Designing an antibody against ChrR

The target is ChrR, a bacterial anti-ECF sigma factor. Its site spans strands and loops, with a hydrophobic patch, lysines and aspartates.

Target sequence: MTEIVWKRLEDVTPQYVTEGISVCLLWQGKSNSQAMVVEIAPGAKWNGIDSHDDNSEEIFVISGIFNDGLRDYPAGTFIHHPIGSSHIPQSMTGCKLFIFYPAKLSK

Starting antibody Fv: VH: QVQLVQSGAEVKKPGASVKVSCKASGYSLWPPFMNWVRQAPGQGLEWMGEIDGYDGETYYDEKFQGRVTMTRDTSISTAYMELSRLRSDDTAVYYCAREEVLAGSSRMYWGQGTTVTVSS VL: DIQMTQSPSFLSASVGDRVTITCRASQSVYHRLAWYQQKPEKAPKRLIYKATNLQSGVPSRFSGSGSGTEFTLTISSLQPEDFATYYCQQTWGSSYTFGQGTKLEIK

The two are predicted to dock like this:
Amino acid sequence: MTEIVWKRLEDVTPQYVTEGISVCLLWQGKSNSQAMVVEIAPGAKWNGIDSHDDNSEEIFVISGIFNDGLRDYPAGTFIHHPIGSSHIPQSMTGCKLFIFYPAKLSK
Amino acid sequence: QVQLVQSGAEVKKPGASVKVSCKASGYSLWPPFMNWVRQAPGQGLEWMGEIDGYDGETYYDEKFQGRVTMTRDTSISTAYMELSRLRSDDTAVYYCAREEVLAGSSRMYWGQGTTVTVSS
Amino acid sequence: DIQMTQSPSFLSASVGDRVTITCRASQSVYHRLAWYQQKPEKAPKRLIYKATNLQSGVPSRFSGSGSGTEFTLTISSLQPEDFATYYCQQTWGSSYTFGQGTKLEIK
């Protein structure tokens, strides 16, 4: 049914989702659930508003300082963005994040 | 990037079935949802349903419930839409459309469309 | 089923004009709204997703706004190649319904 999936970050080719923000997708499951490492280059920010109408967003700051448009989060911070939230991911210093998007419980 | 190539045009009689294929090629964020959308001549777009590439779970518009079957074969990167008990008002262009989501960003790919004509 | 109503159904405008197309949902779809452009005998092309996010490669004269039940597509300076039919689509409900379309003709 399910099997263990593992992946080394260094073996994943980054994909850019907007200028200065890249994603290494580690895992994708049902309903577009995803686990990834995101890098935000210094001074980069999301183009537009990143809304989370269906899924929460679970973020851990691996390095640097992350800003979601509301406040700065240094390395070692966990952030839960609830369903229905929106924000503008950015970083003046650059940062590296682990992000998990859980599957929506119902469609 | 991702390209979606659909099977060729079909001419069918009322009461028959049609099965349209949609083959994906190129790099993609697997497994994506595949959507099916149709458009009757001179009419707007009509969503028919989608299939989750992860486990094959399907979600159909109520209008097509009981007549449509969406499947996929992951070994050949191909999705299928079958519509049964065809009527003349099922004459339309049928599109597959694939949405790839990555970190809240989204990319959308469309097949070229498959014309299905239902006439007696 | 969530009903999507576009206005106007038909629009005639001159090159250089600012054009606005409105889409109303029968119930909240949050930010789960996309805008498509379709030219004759071609597949639709998505211009905007999540109400405000511009697709890569789409000219910056296109923009989307709104949330909940009311949404707007704006073309800030109409170009000859913008002759097309435009559709909104919601992807919040159990059925991802389209608006009836807006046919845009250039004077």

Antibody residues carry H: (heavy) or L: (light), target residues have no prefix, and numbering is sequential along each chain. All structures and binding changes are computed predictions, not measurements. Each variant is compared with its parent, the best design so far, and only improvements are carried forward.

1. Are H:Y54L and L:Y96W predicted to damage binding? Result: They are; binding suffers. In CDR-H2, leucine keeps tyrosine's contact with Lys30 but loses Gly29. In CDR-L3, tryptophan lacks tyrosine's hydroxyl and gives up both the hydrogen bond and the packing with Lys107. Either substitution could be responsible.

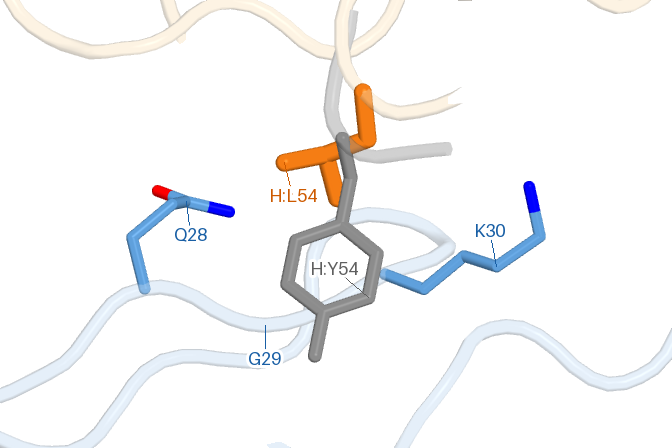
H:Y54L is shown with the old side chain gray, the new one orange, and target Gln28, Gly29 and Lys30 blue. Throughout, dashed lines are the polar contacts of just the one model drawn; the text follows the consensus of the predictions, so the two can differ.

2. Does L:T52S raise, lower or preserve predicted binding? Result: It preserves it. Threonine and serine both only graze Ile49 from CDR-L2, so the methyl group seems to contribute little here.

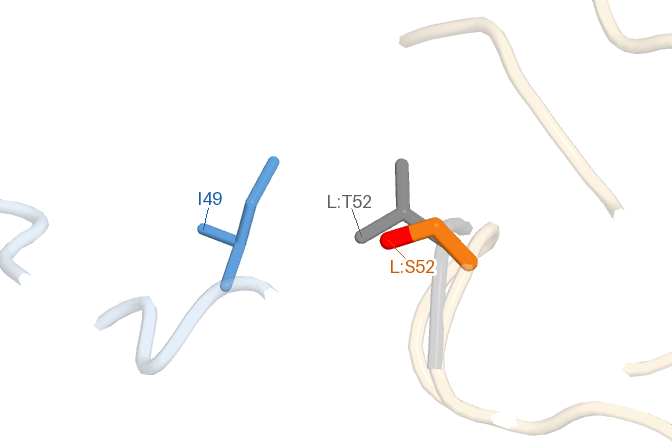
L:T52S is shown with target Ile49.

3. True or false: H:L29S with H:Y54L boosts predicted affinity? Result: False; it stays level. In CDR-H1, serine, like leucine, only brushes Gln15. H:Leu54 shifts from Gly29 and Lys30 to Gln28, and H:Asp52 loses its Lys30 salt bridge. New CDR-H1 packing on Val17 and Leu25 may compensate.

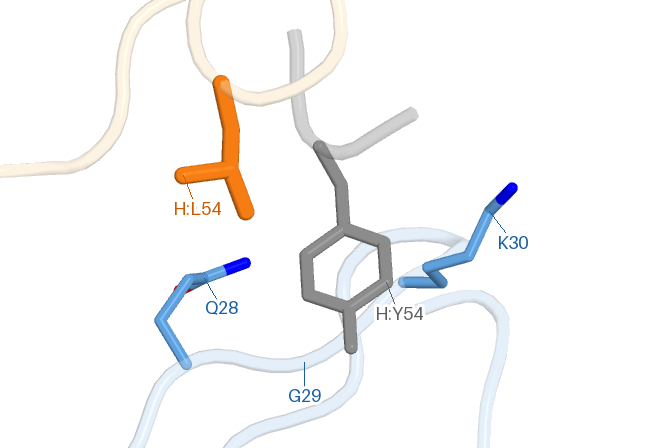
H:Y54L appears with target Gln28, Gly29 and Lys30.

4. Do H:Y54F and H:S105Y damage modelled binding? Result: They don't; it is stable. Phenylalanine still covers Gly29 and Lys30, suggesting the hydroxyl is dispensable. In CDR-H3, H:Tyr105 keeps serine's Val17 and Trp46 contacts, adding Thr18 and a hydrogen bond to the Asn47 backbone, while L:Tyr96 loses its bond to Lys107.

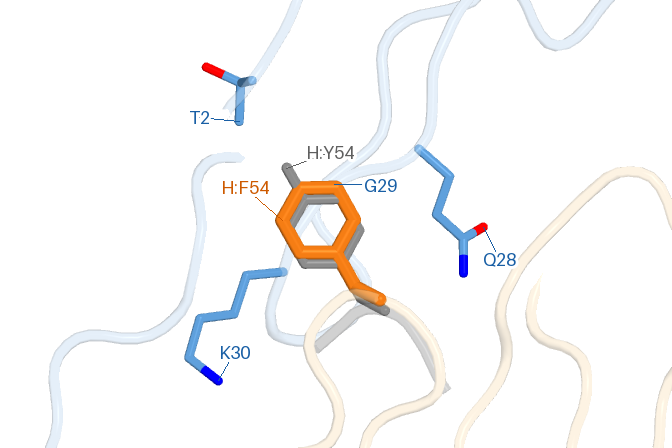
H:Y54F is drawn with target Gln28, Gly29 and Lys30.

5. Do H:W30M, H:Y54R and H:R107S raise, lower or preserve predicted binding? Result: They lower it sharply. The original residues lay lightly against Gln28, against Gly29 and Lys30, and lightly against Tyr16, respectively. Arginine might repel Lys30, but the antibody cannot be placed reliably, so contacts cannot explain the drop.

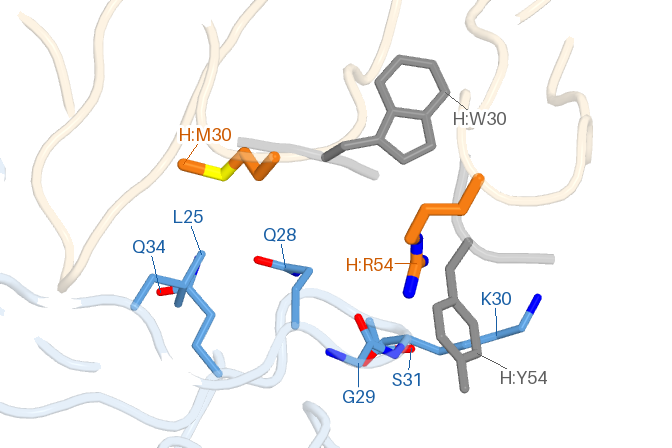
H:Y54R and H:W30M appear with target Leu25, Gln28, Gly29 and Lys30.

6. True or false: H:S105F with L:H31R boosts computed affinity? Result: False; it stays level. Phenylalanine adds Thr18 to the Val17 and Trp46 contacts. In CDR-L1, arginine hydrogen-bonds to Ser51 but forfeits histidine's bonds to Asp53, so gains and losses may cancel.

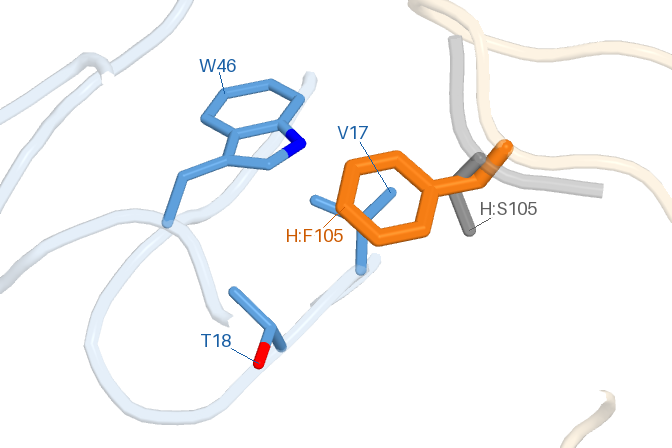
H:S105F is shown with target Val17, Thr18 and Trp46.

7. Are H:L29N, H:D52E and H:S105Y expected to damage binding? Result: They aren't; it is stable. H:Asn29 settles more firmly on Gln15, and H:Tyr105 again reaches Thr18. This may offset the longer glutamate losing aspartate's links to Lys30 and the Ser31 backbone.

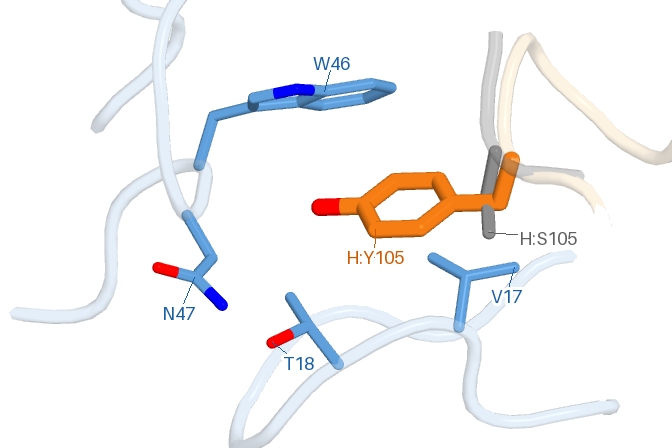
H:S105Y appears with target Val17, Thr18, Trp46 and Asn47.

8. Do H:P32H, H:A103Q and H:S105L raise, lower or preserve predicted binding? Result: They preserve it. Histidine, like proline, skims Gln28, and leucine retains Val17 and Trp46. The longer H:Gln103 keeps Met36, reaches Val23 and trades a backbone hydrogen bond to Gln34 for a bond to Tyr101. Elsewhere, H:Trp30 gains packing while salt bridges to Lys30 and Asp50 break, perhaps an even exchange.

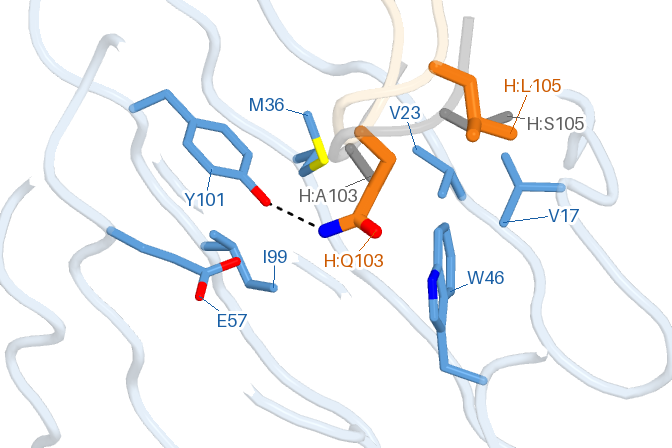
H:A103Q and H:S105L appear with target Val17, Val23, Met36, Trp46 and Tyr101.

9. Does H:G104N damage predicted binding? Result: It doesn't; binding improves. Glycine, having no side chain, scarcely reached Trp46, Asp50 and Tyr101 from CDR-H3. Asparagine hydrogen-bonds to Asp50 and the Ser51 backbone and rests against Tyr101. Its amide probably fills an underused polar spot, outweighing the lost bridge between L:Lys50 and Asp50. This variant becomes the parent.

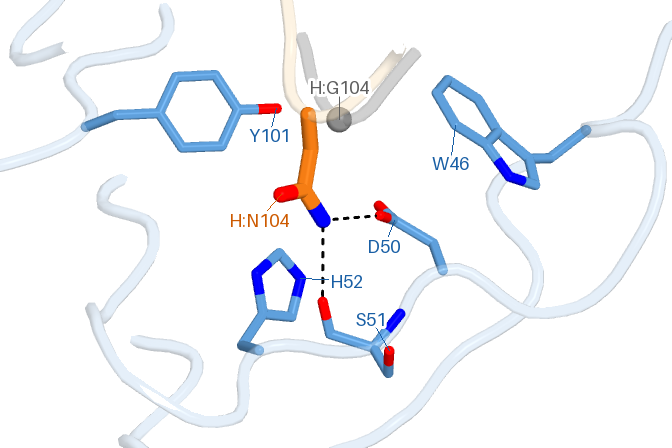
H:G104N is drawn with target Trp46, Asp50, Ser51 and Tyr101.

10. Do H:Y54R, L:L54D and L:Y96N raise, lower or preserve modelled binding? Result: They lower it. Arginine leaves Gly29 and Lys30 for Gln28, and H:Asp52 and H:Asp55 lose their Lys30 salt bridges, possibly disturbed by the added positive charge. L:Asn96 still bonds to Lys107 but lacks the ring's packing, while L:Asp54 remains marginal to Asn47.

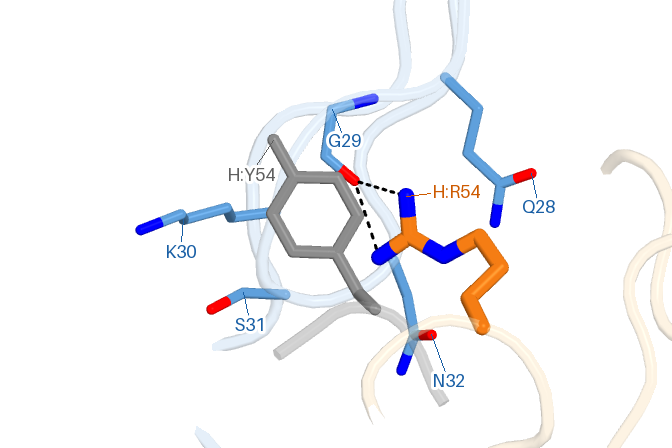
H:Y54R is shown with target Gln28, Gly29 and Lys30.

11. True or false: L:T52V boosts predicted affinity? Result: False; it stays level. Hydrophobic valine turns a glancing contact with Ile49 into packing. However, L:Asn53 loses its hydrogen bond to Trp46 and L:His31 its backbone bond to Asp53, which may erase the gain.

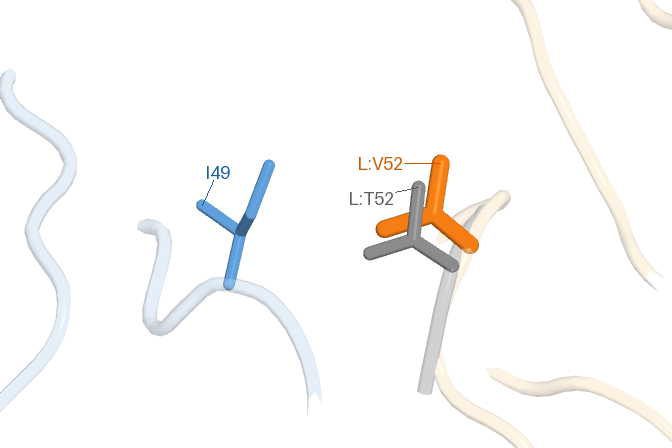
L:T52V appears with target Ile49.

12. Are H:D55G and H:V101I predicted to damage binding? Result: They are; binding suffers. Glycine removes a carboxylate paired with Lys30, and the bridges from H:Asp52 to Lys30 and H:Glu50 to Lys107 also go. Isoleucine keeps valine's backbone bond to Gln34 but loses Asn32. Weaker charge pairing is a plausible cause.

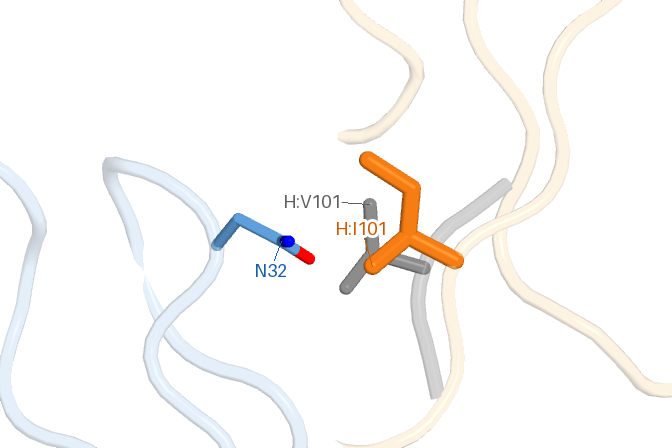
H:V101I is shown with target Asn32.

13. Do H:L29Y and L:R32E raise, lower or preserve computed binding? Result: They raise it. Where leucine had no lasting contact, tyrosine lies against Gln15 and Leu25 and hydrogen-bonds to Gln15. Glutamate still touches Asp53, now a like charge, and loses arginine's Asp54 salt bridge, but removes a positive charge near Lys104. The tyrosine's contacts, the relieved repulsion or both may explain the gain. Both substitutions enter the parent.

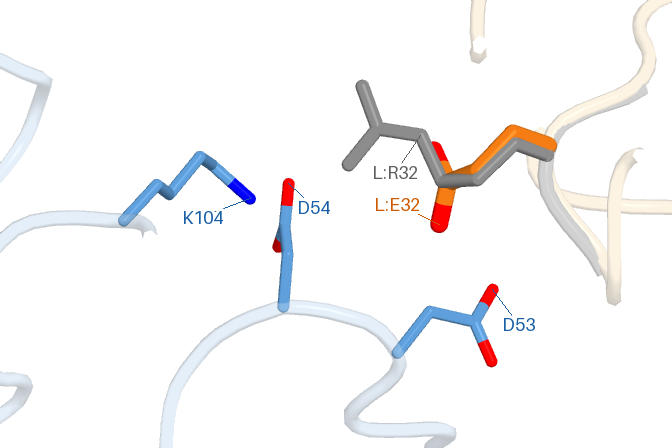
L:R32E is drawn with target Asp53, Asp54 and Lys104.

14. True or false: H:W30L, H:S105W and L:H31A boost predicted affinity? Result: False; it goes down. H:Leu30 loses tryptophan's packing on Gln15, and L:Ala31 keeps only the backbone bond to Asp53, shedding histidine's other contacts there and with Ser51. H:Trp105 gains Gln15 and a bond to the Val17 backbone, but H:Leu102 leaves Val17, perhaps crowded out.

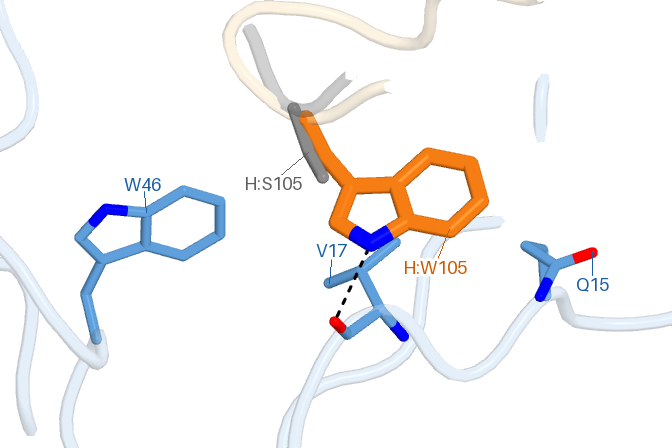
H:S105W appears with target Gln15, Val17 and Trp46.

15. Does H:F33Y damage modelled binding? Result: It doesn't; binding is stable. Phenylalanine in CDR-H1 rested on Asn32, whereas the more polar tyrosine only brushes Ser31 and Asn32. H:Tyr29 also loses Leu25, so neither packing contact seems essential.

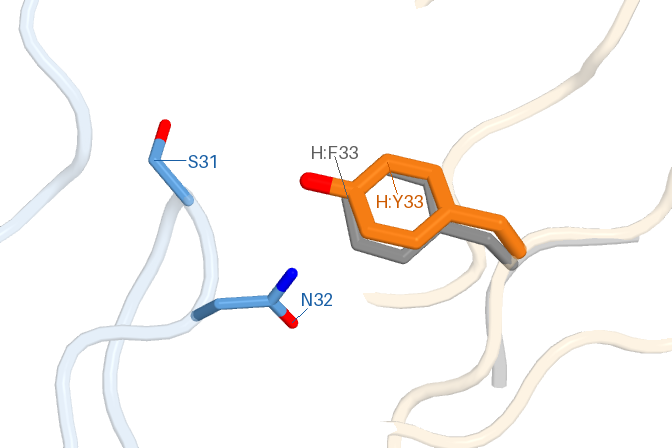
H:F33Y is shown with target Ser31 and Asn32.

16. Do H:S105A and H:S106R raise, lower or preserve predicted binding? Result: They lower it. Alanine retains Val17 and Trp46, and arginine bridges to Asp54 where serine had no stable partner. Yet L:Glu32 now lies near the like-charged Asp54, and H:Trp30, H:Pro31 and L:Tyr30 lose packing. Accommodating arginine may cost more than its bridge returns.

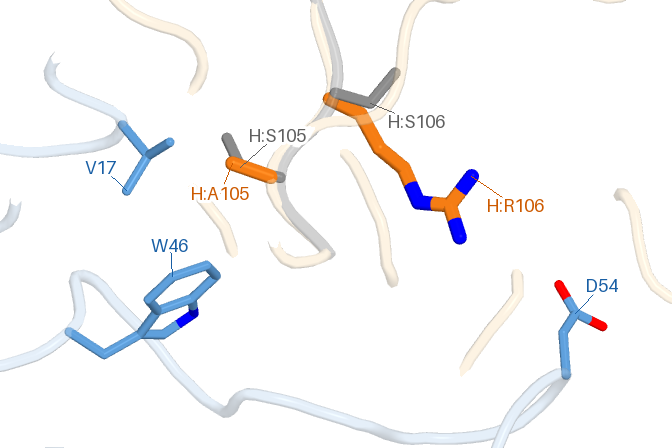
H:S105A and H:S106R appear with target Val17, Trp46 and Asp54.

17. True or false: H:Y29R, H:D55S and H:Y59D boost expected affinity? Result: False; it goes down. Arginine stays on Gln15 without tyrosine's hydrogen bond or Leu25 contact. Neutral H:Ser55 loses Lys30, as does H:Asp52, and H:Asp59 drops tyrosine's faint contact with it. As in variants 10 and 12, weakened pairing with Lys30 may contribute.

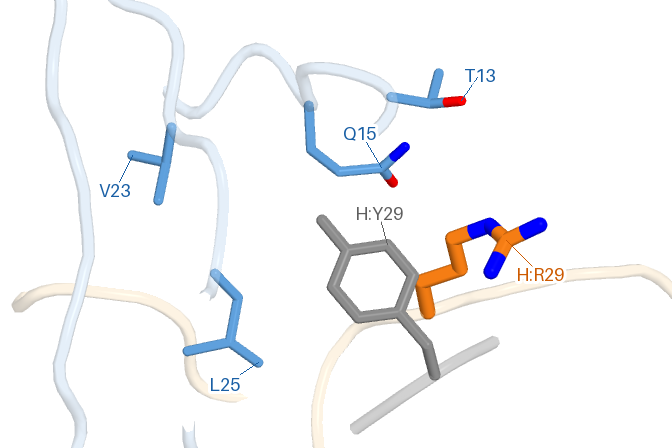
H:Y29R is drawn with target Thr13, Gln15, Val23 and Leu25.

18. Do H:F33Y, H:S105A and L:T52S damage predicted binding? Result: They don't; binding improves. H:Tyr33 again loosens from Asn32, H:Ala105 offers Val17 and Trp46 a less polar partner than serine, and L:Ser52 turns a light touch into a hydrogen bond to the Ile49 backbone. H:F33Y and L:T52S were each neutral alone, the latter in an earlier parent, and H:S105A was never isolated, so the gain may come from alanine or from the combination. All three are kept.

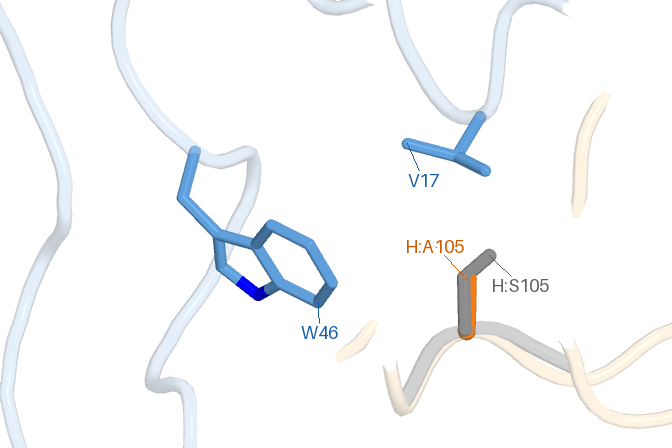
H:S105A is shown with target Val17 and Trp46.

Variant 18 is the best overall and is predicted to bind far better than the start. It carries H:L29Y, H:F33Y, H:G104N, H:S105A, L:R32E and L:T52S.

Final sequence: VH: QVQLVQSGAEVKKPGASVKVSCKASGYSYWPPYMNWVRQAPGQGLEWMGEIDGYDGETYYDEKFQGRVTMTRDTSISTAYMELSRLRSDDTAVYYCAREEVLANASRMYWGQGTTVTVSS VL: DIQMTQSPSFLSASVGDRVTITCRASQSVYHELAWYQQKPEKAPKRLIYKASNLQSGVPSRFSGSGSGTEFTLTISSLQPEDFATYYCQQTWGSSYTFGQGTKLEIK

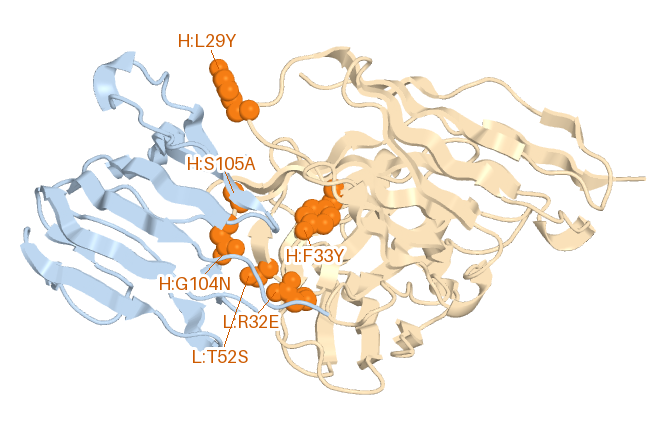
The final complex shows the target pale blue, the antibody pale orange and the substituted side chains as orange spheres.

The predictions favor a CDR-H3 that matches both the hydrophobic and the polar parts of this site. H:Leu102 covers Val17, Val23 and Leu25, H:Ala103 meets Met36, and the loop's backbone bonds to Gln34. The clearest single gain is an amide, H:Asn104, facing Asp50 and Ser51. Beside Val17 and Trp46, small H:Ala105 suffices, and larger residues bring no evident benefit.

Around that core, they favor aromatic H:Tyr29 and H:Trp30 on Gln15, L:His31 bonding to Asp53, and small, polar L:Ser52 by the Ile49 backbone. Lys30 and Lys107 each suit acids and a ring: H:Asp52, H:Asp55, H:Glu57 and H:Tyr54 for the first, H:Glu50 and L:Tyr96 for the second. They disfavor removing H:Asp55, replacing L:Tyr96, or putting arginine at H:54 or H:106, though each of these cautions rests on variants with several substitutions.